# Reshaping a nanobody against an NTF2 family protein

The surface this nanobody covers is made of a short stretch of helix, a patch of β-strands and a neighboring loop. It belongs to a nuclear transport factor 2 (NTF2) family protein from Hydrogenophaga sp., and it mixes nonpolar side chains with polar ones.

Target sequence: MDTLLQAEQLRADCLIRRDLEALRDMLCDDLFYIHATGIRHNKSQLLSFLENGPQFLTVGVTDPVSCLSGEYGVVTGGLQMSILRRGEAMPSLVSSWMSQIWIRSAESTCGWRLKVFQSTRQVFQDA

Starting nanobody: QVQLQESGGGLVQAGGSLRLSCAASGNISSVKNIGWYRQAPGKEREFVAAILSSGLTQYADSVKGRFTISRDNAKNTVYLQMNSLKPEDTAVYYCASLDGLYWGQGTQVTVSS

Backbone model:
């Protein structure tokens, strides 16, 4: 679906640009956000973390799939990121599987707000 | 497969300028996001600047305002314009894809006091 996957692409672009006002607009007030590290943030915690912390050099979504049901949209896919964390000289390459729940919102510029985000580190296996 | 080749390094006095080039060849459609990194003797490699396929640019704090990264898609070349150079900018400069898969061989930049 075009508008939901466009919202996810906008989220990725906003991370790269560190556009916190645009991110605030596309996040639900009751956001549940789990990083690939297992750390959980609500909306204010996530925005504070992004303001003070990492620089997202790239954020790439691989093979995204969207599924719509009423006011909800689900996105699943791979997430490949290059992240320069505060105090580090080299970026970390983070590959994860992600799942997301979005809710339709007429008040949001992109028409959606992110309600649940969870990612888990991909494990490369020889077999 | 992609080959990245840096050029433009050299010796320059503090306060001077250099422009580095990173020419891409091979399967260039697989190299969308390019960065510059540097490594001084005895130090770990560090991020300098990046340019994305979208045209967005990013810089390490230590070079912001002095260095400018740009791209000429017709020539498959990424440039790093380095102004107001300081002795601490002395390093081997590498271009690389931001996914870490392809690295150039490096070009030496030496800034004398």

Every structure and binding outcome here is computed from a model of the interface, and none is measured. Residues are numbered sequentially along each chain, not by an antibody scheme.

In the starting model, the binder's CDR2 lies against the target's Ile16 and Arg17 in the helix and Gln55 to Leu57 in a strand. Binder Asn33 (CDR1) and Leu98 (CDR3) both meet target Thr58. The framework covers the target loop from Ala89 to Pro91 through Tyr37, Glu44 to Phe47, and Trp103.

Each trial makes substitutions in the incumbent, the best binder so far, and is judged against it.

## Trial 1

Binder Leu52 rests on target Ile16 and Leu56 on target Arg17, while Gln58 hydrogen-bonds to the target's Gln55 and the backbone of Phe56 and Leu57. Is predicted binding preserved, improved or reduced following L52F+L56W+Q58W?

Reduced, and the model cannot place the variant with confidence. Three large rings may crowd CDR2, and tryptophan cannot reproduce the glutamine amide's bonding pattern, but no one substitution can be blamed.

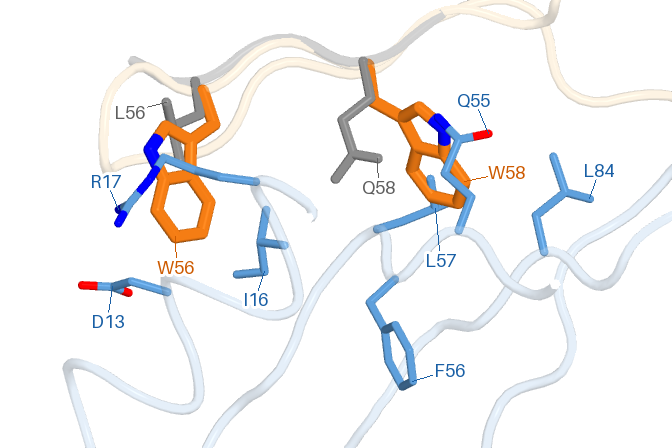
Q58W and L56W laid onto the earlier pose near target Ile16, Arg17 and Gln55 to Leu57, with old side chains gray, new ones orange and target residues blue. Each close-up shows one of several predicted models, with close polar atoms joined by dashes; some don't hold up in repeat predictions, and the text doesn't count them.

## Trial 2

Binder Leu56, in CDR2, touches target Arg17. What is the predicted verdict on L56Y: tighter, looser or the same binding?

Tighter. Tyr56 keeps the contact with Arg17 and also reaches target Ile16. A flat ring with a polar tip plausibly suits a spot where a nonpolar side chain sits beside a long, charged one. L56Y is carried forward.

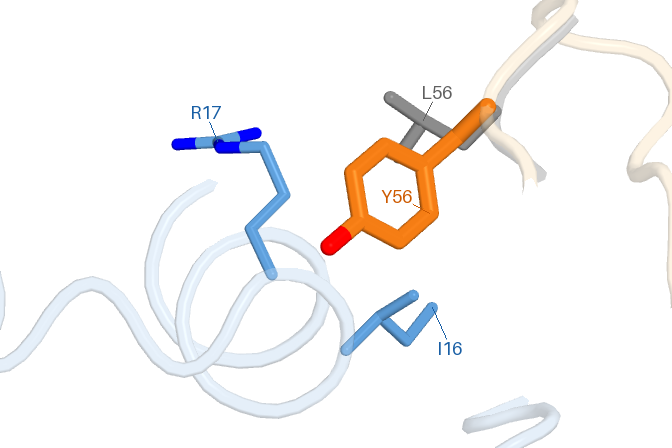
L56Y beside target Ile16 and Arg17.

## Trial 3

Binder Tyr56 covers target Ile16 and Arg17, and Leu98 in CDR3 leans on target Thr58. How does Y56E+L98W compare with the incumbent in predicted affinity?

It falls far short, with no dependable binding arrangement. Glutamate could in principle pair with Arg17, but it offers Ile16 little nonpolar surface, and tryptophan may be too large for position 98. Either could be responsible.

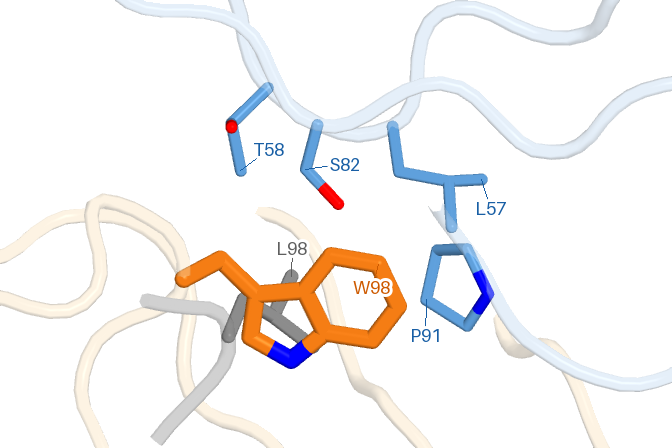
L98W with target Leu57, Thr58, Ser82 and Pro91.

## Trial 4

Along with Tyr56 on the target helix and Leu98 on target Thr58, the binder has Tyr59, which only grazes target Gln55. Is Y56W+Y59R+L98I predicted to be the better binder?

No, it is predicted to be much worse, and its position on the target is uncertain. A larger ring, a new positive charge and a shifted branch point arrive together, so their effects cannot be separated.

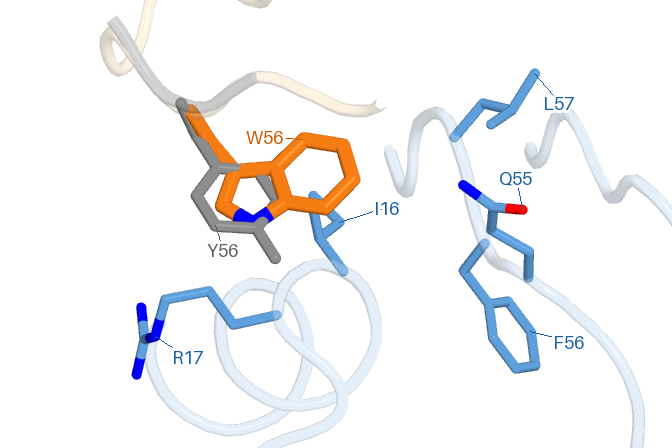
Y56W laid onto the earlier pose, with target Ile16, Arg17 and Gln55 to Leu57.

## Trial 5

Binder Asp99, in CDR3, makes only glancing contact with target Leu93. Suppose D99E were present: would the nanobody be predicted to bind more poorly?

Yes, far more poorly, and no trustworthy complex emerges. The charge is unchanged and the side chain is just one methylene longer. So faint a starting contact does not explain the loss.

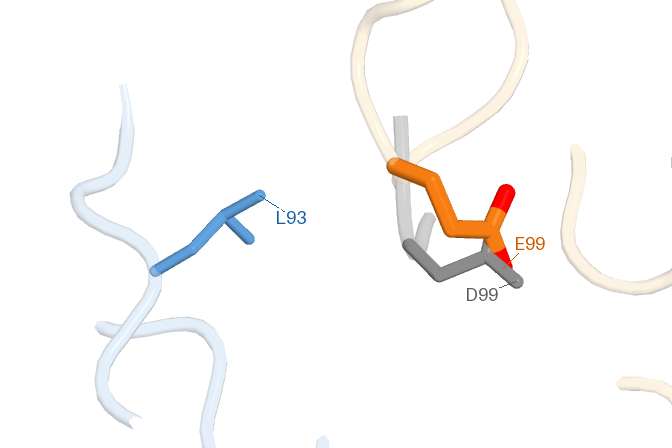
D99E near target Leu93.

## Trial 6

Binder Gly100, also in CDR3, has no consistent contact with the target. Does G100T preserve, improve or reduce predicted binding?

It improves it. Thr100 itself just brushes target Leu93, but other contacts shift. Binder Asp99 gains a hydrogen bond to target Thr58 and binder Trp103 settles back against target Met90, while binder Gln58 loses its bond to the backbone of target Phe56.

Threonine allows fewer backbone conformations than glycine, so the benefit may come from steadying CDR3 in a useful shape. G100T joins L56Y in the incumbent.

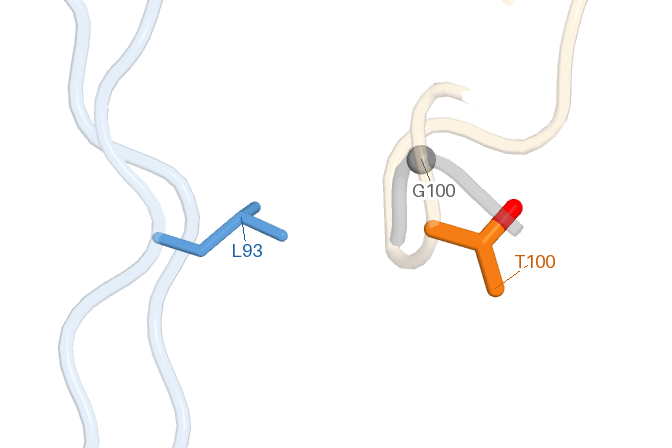
G100T near target Leu93.

## Trial 7

Binder Tyr56 lies on the target helix, Gln58 hydrogen-bonds to target Gln55 and the Leu57 backbone, and Thr100 skims target Leu93. Would Y56R+Q58L+T100S be predicted to bind more tightly, more loosely or the same?

Much more loosely, with no convincing placement. Arginine would bring a positive charge next to target Arg17, leucine cannot make the glutamine's side-chain hydrogen bonds, and serine lacks threonine's branching. Any of these might contribute.

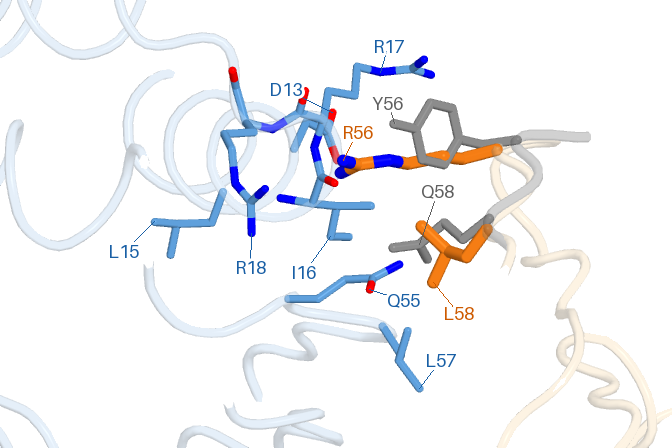
Q58L and Y56R laid onto the earlier pose, with target Ile16, Arg17, Gln55 and Leu57.

## Trial 8

With Thr100 beside it, binder Asp99 now hydrogen-bonds to target Thr58. How does the predicted affinity of D99E compare with the incumbent's in this setting?

It falls well below, and the model finds no reliable fit. A longer side chain could spoil the geometry of that hydrogen bond. However, D99E also fared badly before the bond existed, so a disturbance of the surrounding loop may be the broader cause.

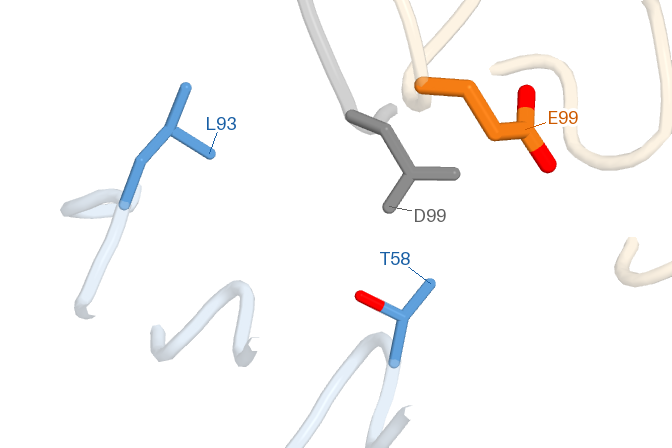
D99E laid onto the earlier pose, with target Thr58 and Leu93.

## Trial 9

Binder Gln58 packs against target Leu57 and hydrogen-bonds to its backbone and to target Gln55. Is the Q58I variant predicted to be the better binder?

No, it is predicted to be worse. Ile58 still sits against Gln55 and Leu57, but the hydrogen bonds are gone, and the binder's Glu44 and Glu46 lose touch with target Ala89. In this design, nonpolar packing apparently does not make up for those losses.

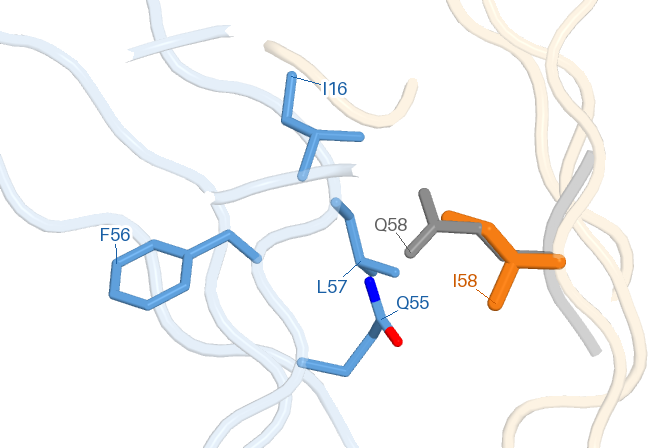
Q58I with target Ile16, Gln55, Phe56 and Leu57.

## Trial 10

Binder Leu52 touches target Ile16, Gln58 bonds to the target strand, and Leu101 in CDR3 lies on target Met90, Pro91 and Leu93. Suppose L52I+Q58I+L101F were present: would predicted binding be poorer?

No, it would be better. Phe101 meets the same residues as the leucine did, and Ile58 packs against target Gln55 and Leu57. Ile52 leaves Ile16 and only brushes target Leu57 and Thr58, while binder Leu98 gains contact with Leu57.

Q58I was unfavorable alone, so its partners or the combination must account for the gain. A broad ring covering the nonpolar target loop is one plausible contributor. All three substitutions are carried forward.

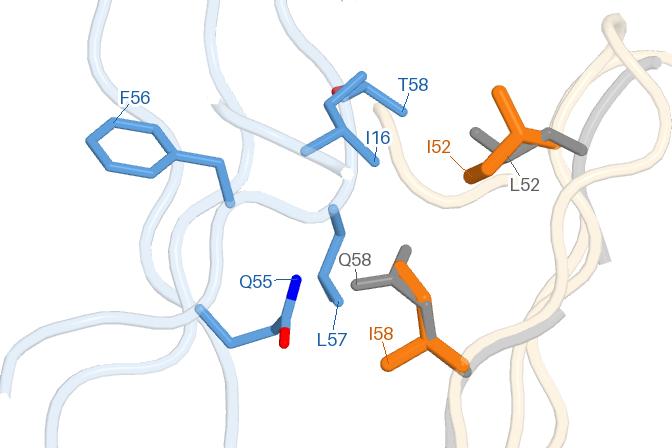
Q58I and L52I with target Ile16 and Gln55 to Thr58.

## Trial 11

Binder Tyr56 covers target Ile16 and Arg17, and Phe101 covers target Met90, Pro91 and Leu93. Is predicted binding preserved, improved or reduced following Y56L+F101L?

Greatly reduced, and the complex is no longer modeled with confidence. Both positions return to their original leucines. Less surface against both the helix and the loop is a likely cause, though this pair does not show which matters more.

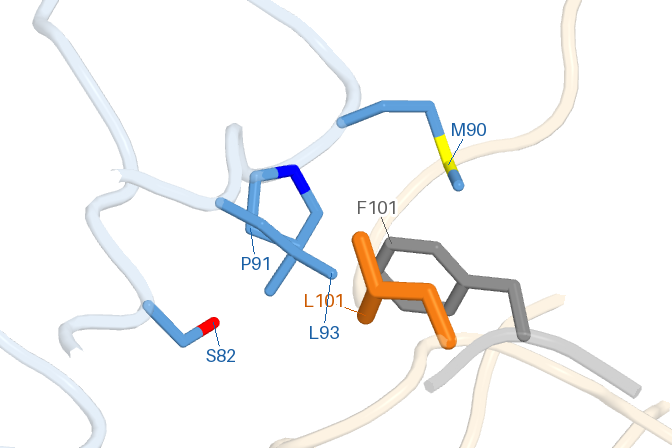
F101L with target Ser82, Met90, Pro91 and Leu93.

## Trial 12

Binder Phe101 rests on the target's Met90, Pro91 and Leu93. What is the predicted verdict on F101L alone: tighter, looser or the same?

Far looser, with no well-defined binding position. This isolates the ring at 101 as something the incumbent depends on. Leucine reached the same target residues in earlier designs, so the difference probably lies in how fully the patch is covered. Methionine and proline both tend to pack well against aromatic faces.

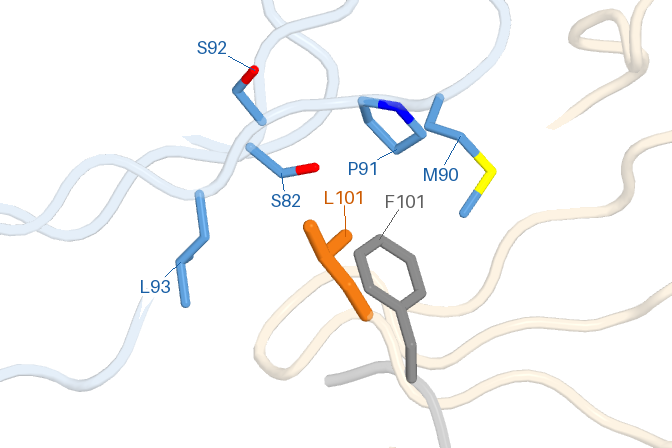
F101L with target Ser82 and Met90 to Leu93.

## Trial 13

Binder Asn33 in CDR1 touches target Thr58, Asp99 hydrogen-bonds to that same residue, and Tyr56 lies on the target helix. How does N33Q+Y56W+D99E compare with the incumbent in predicted affinity?

It falls far short, and its placement is unresolved. All three side chains grow while keeping their general chemistry. Two of them border Thr58, so crowding is possible, but the cause cannot be assigned.

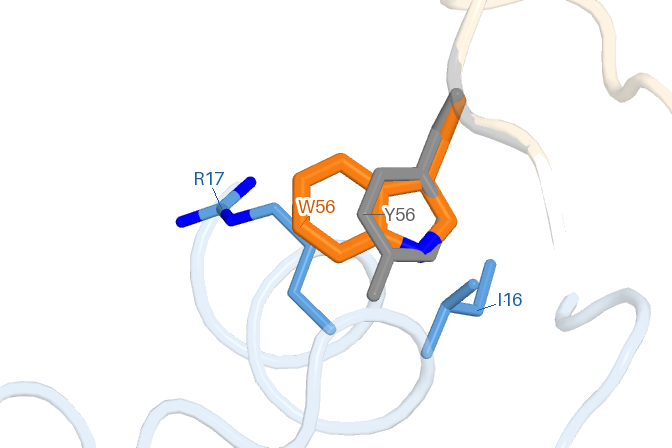
Y56W laid onto the earlier pose, beside target Ile16 and Arg17.

## Trial 14

Binder Asn33 touches target Thr58, and Thr100 grazes target Leu93. Binder Leu98 now packs against target Leu57 and Thr58, with a backbone hydrogen bond to target Ser82. Is N33Y+L98I+T100A predicted to be the better binder?

No, it is predicted to be far worse, without a credible bound structure. Tyrosine adds bulk near Thr58, while the other two substitutions move or remove branching next to the CDR3 backbone. Crowding and a reshaped loop are both possible explanations.

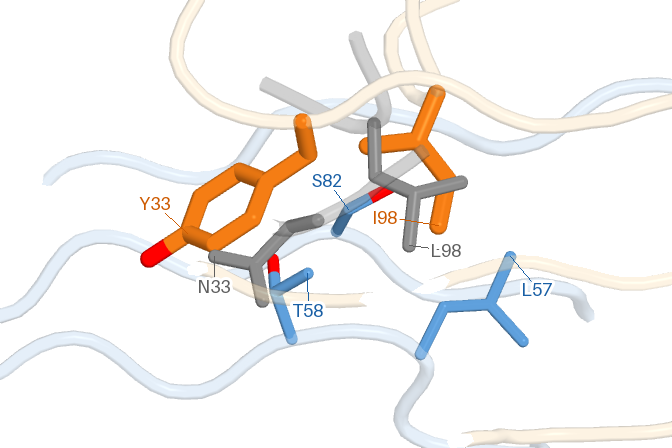
L98I and N33Y with target Leu57, Thr58 and Ser82.

## Trial 15

Binder Thr100 sits at the edge of the interface, just within reach of target Leu93. Suppose T100L were present: would the model predict a poorer binder?

Yes, a much poorer one, which it cannot dock with confidence. Offering Leu93 a larger nonpolar partner brings no evident reward. Since threonine outdoes both glycine and leucine, its compact, branched shape or its hydroxyl may be supporting the loop.

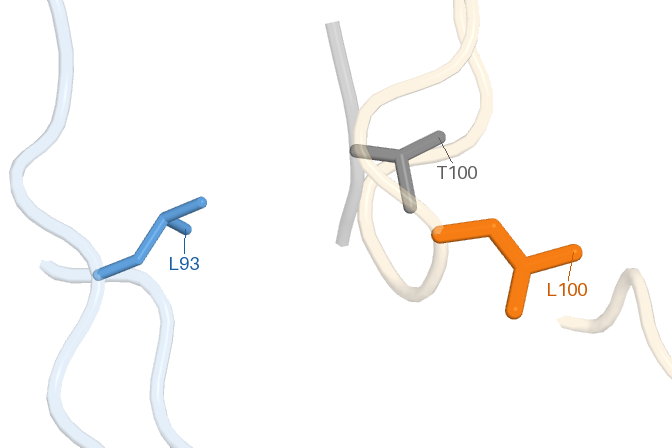
T100L near target Leu93.

## Trial 16

Binder Tyr56 lies on target Ile16 and Arg17, Ile58 on target Gln55 and Leu57, and Leu98 on target Leu57 and Thr58. Does Y56T+I58T+L98Y preserve, improve or reduce predicted binding?

It reduces it sharply, leaving no dependable model of the complex. The threonines strip nonpolar surface from CDR2, and tyrosine puts a large polar-tipped ring where leucine fitted. Their separate costs are unknown.

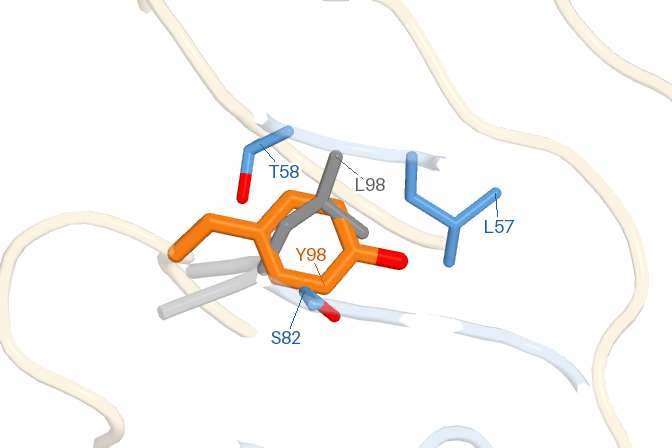
L98Y laid onto the earlier pose, with target Leu57, Thr58 and Ser82.

## Trial 17

Binder Ile52 only skims target Leu57 and Thr58, and Asp99 hydrogen-bonds to Thr58. Is I52L+D99E predicted to give tighter, looser or the same binding?

Tighter. Leu52, the original residue, regains its contact with target Ile16, and Glu99 packs against Thr58 in place of the hydrogen bond.

Leucine branches farther from the backbone than isoleucine, which may help it reach the helix. D99E was strongly unfavorable alone in two earlier designs, so it may be helpful in these new surroundings or merely tolerated. Neither substitution can take sole credit, and both are kept.

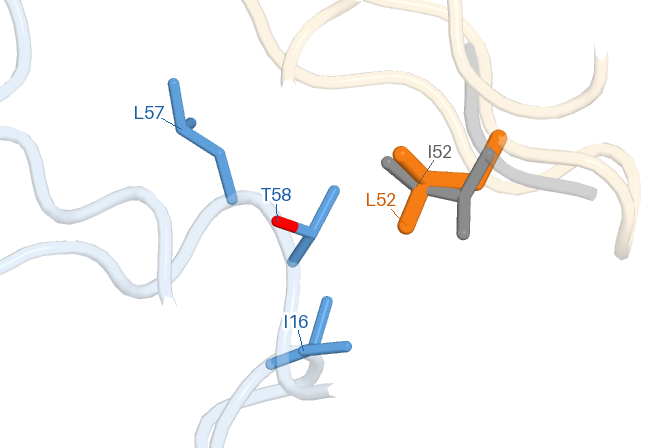
I52L with target Ile16, Leu57 and Thr58.

## Trial 18

Binder Leu52 touches target Ile16, Ile58 meets target Gln55 and Leu57, and Leu98 lies on target Leu57 and Thr58. How does L52V+I58V+L98M compare with the incumbent in predicted affinity?

It falls far short, and the model is unsure where it binds. All three positions stay nonpolar, but the valines are shorter and methionine is more flexible. Shape therefore seems to matter at one or more of them.

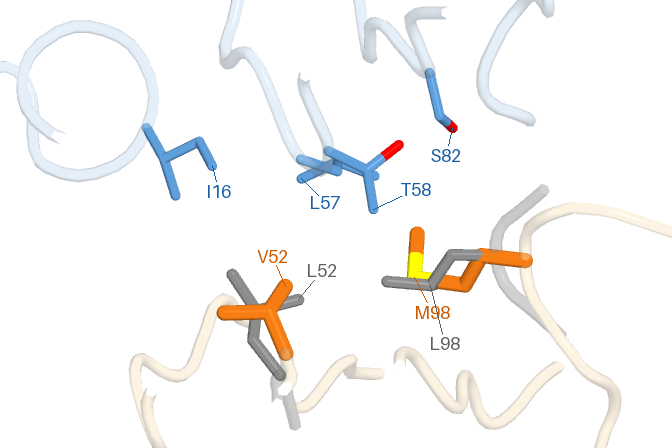
L98M and L52V with target Ile16, Leu57, Thr58 and Ser82.

## The resulting design

The best design overall comes from trial 17 and differs from the start by L56Y+Q58I+D99E+G100T+L101F. It is predicted to bind far better than the starting nanobody, although its modeled interface is only moderately confident.

Final nanobody: QVQLQESGGGLVQAGGSLRLSCAASGNISSVKNIGWYRQAPGKEREFVAAILSSGYTIYADSVKGRFTISRDNAKNTVYLQMNSLKPEDTAVYYCASLETFYWGQGTQVTVSS

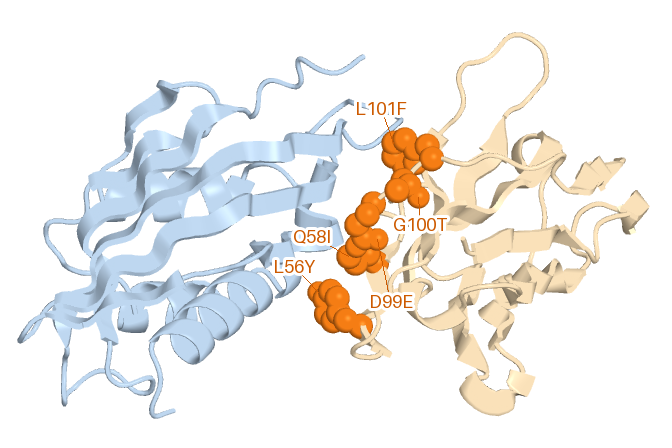
The whole final complex, with the target pale blue, the binder pale orange and the side chains that differ from the start as orange spheres.

## What this target wants from a binder

The predictions favor an aromatic side chain at each of two sites: binder Tyr56 over target Ile16 and Arg17, and binder Phe101 over target Met90, Pro91 and Leu93. Each outperforms leucine in a single-substitution comparison. The framework's Tyr37, Glu44 to Phe47 and Trp103 also cover the target loop, with Phe47 forming a backbone hydrogen bond to Ala89, but these positions are never varied.

In the middle of the site, the favored design uses medium-sized nonpolar side chains: Leu52 against target Ile16, and Ile58 and Leu98 against target Leu57. Asn33 and Glu99 flank target Thr58. At binder position 100, the predictions favor a compact threonine, probably for its effect on the loop.

They disfavor leucine at 100, and leucine at 101 once Ile58 is in place. Variants with tryptophan or a charge at 56, or any replacement of Leu98 or Asn33, also fare badly, though always alongside other substitutions. Finally, Ile58 and Glu99 each lose when introduced alone and advance only in combination, so the predictions support them only together with the rest of this design.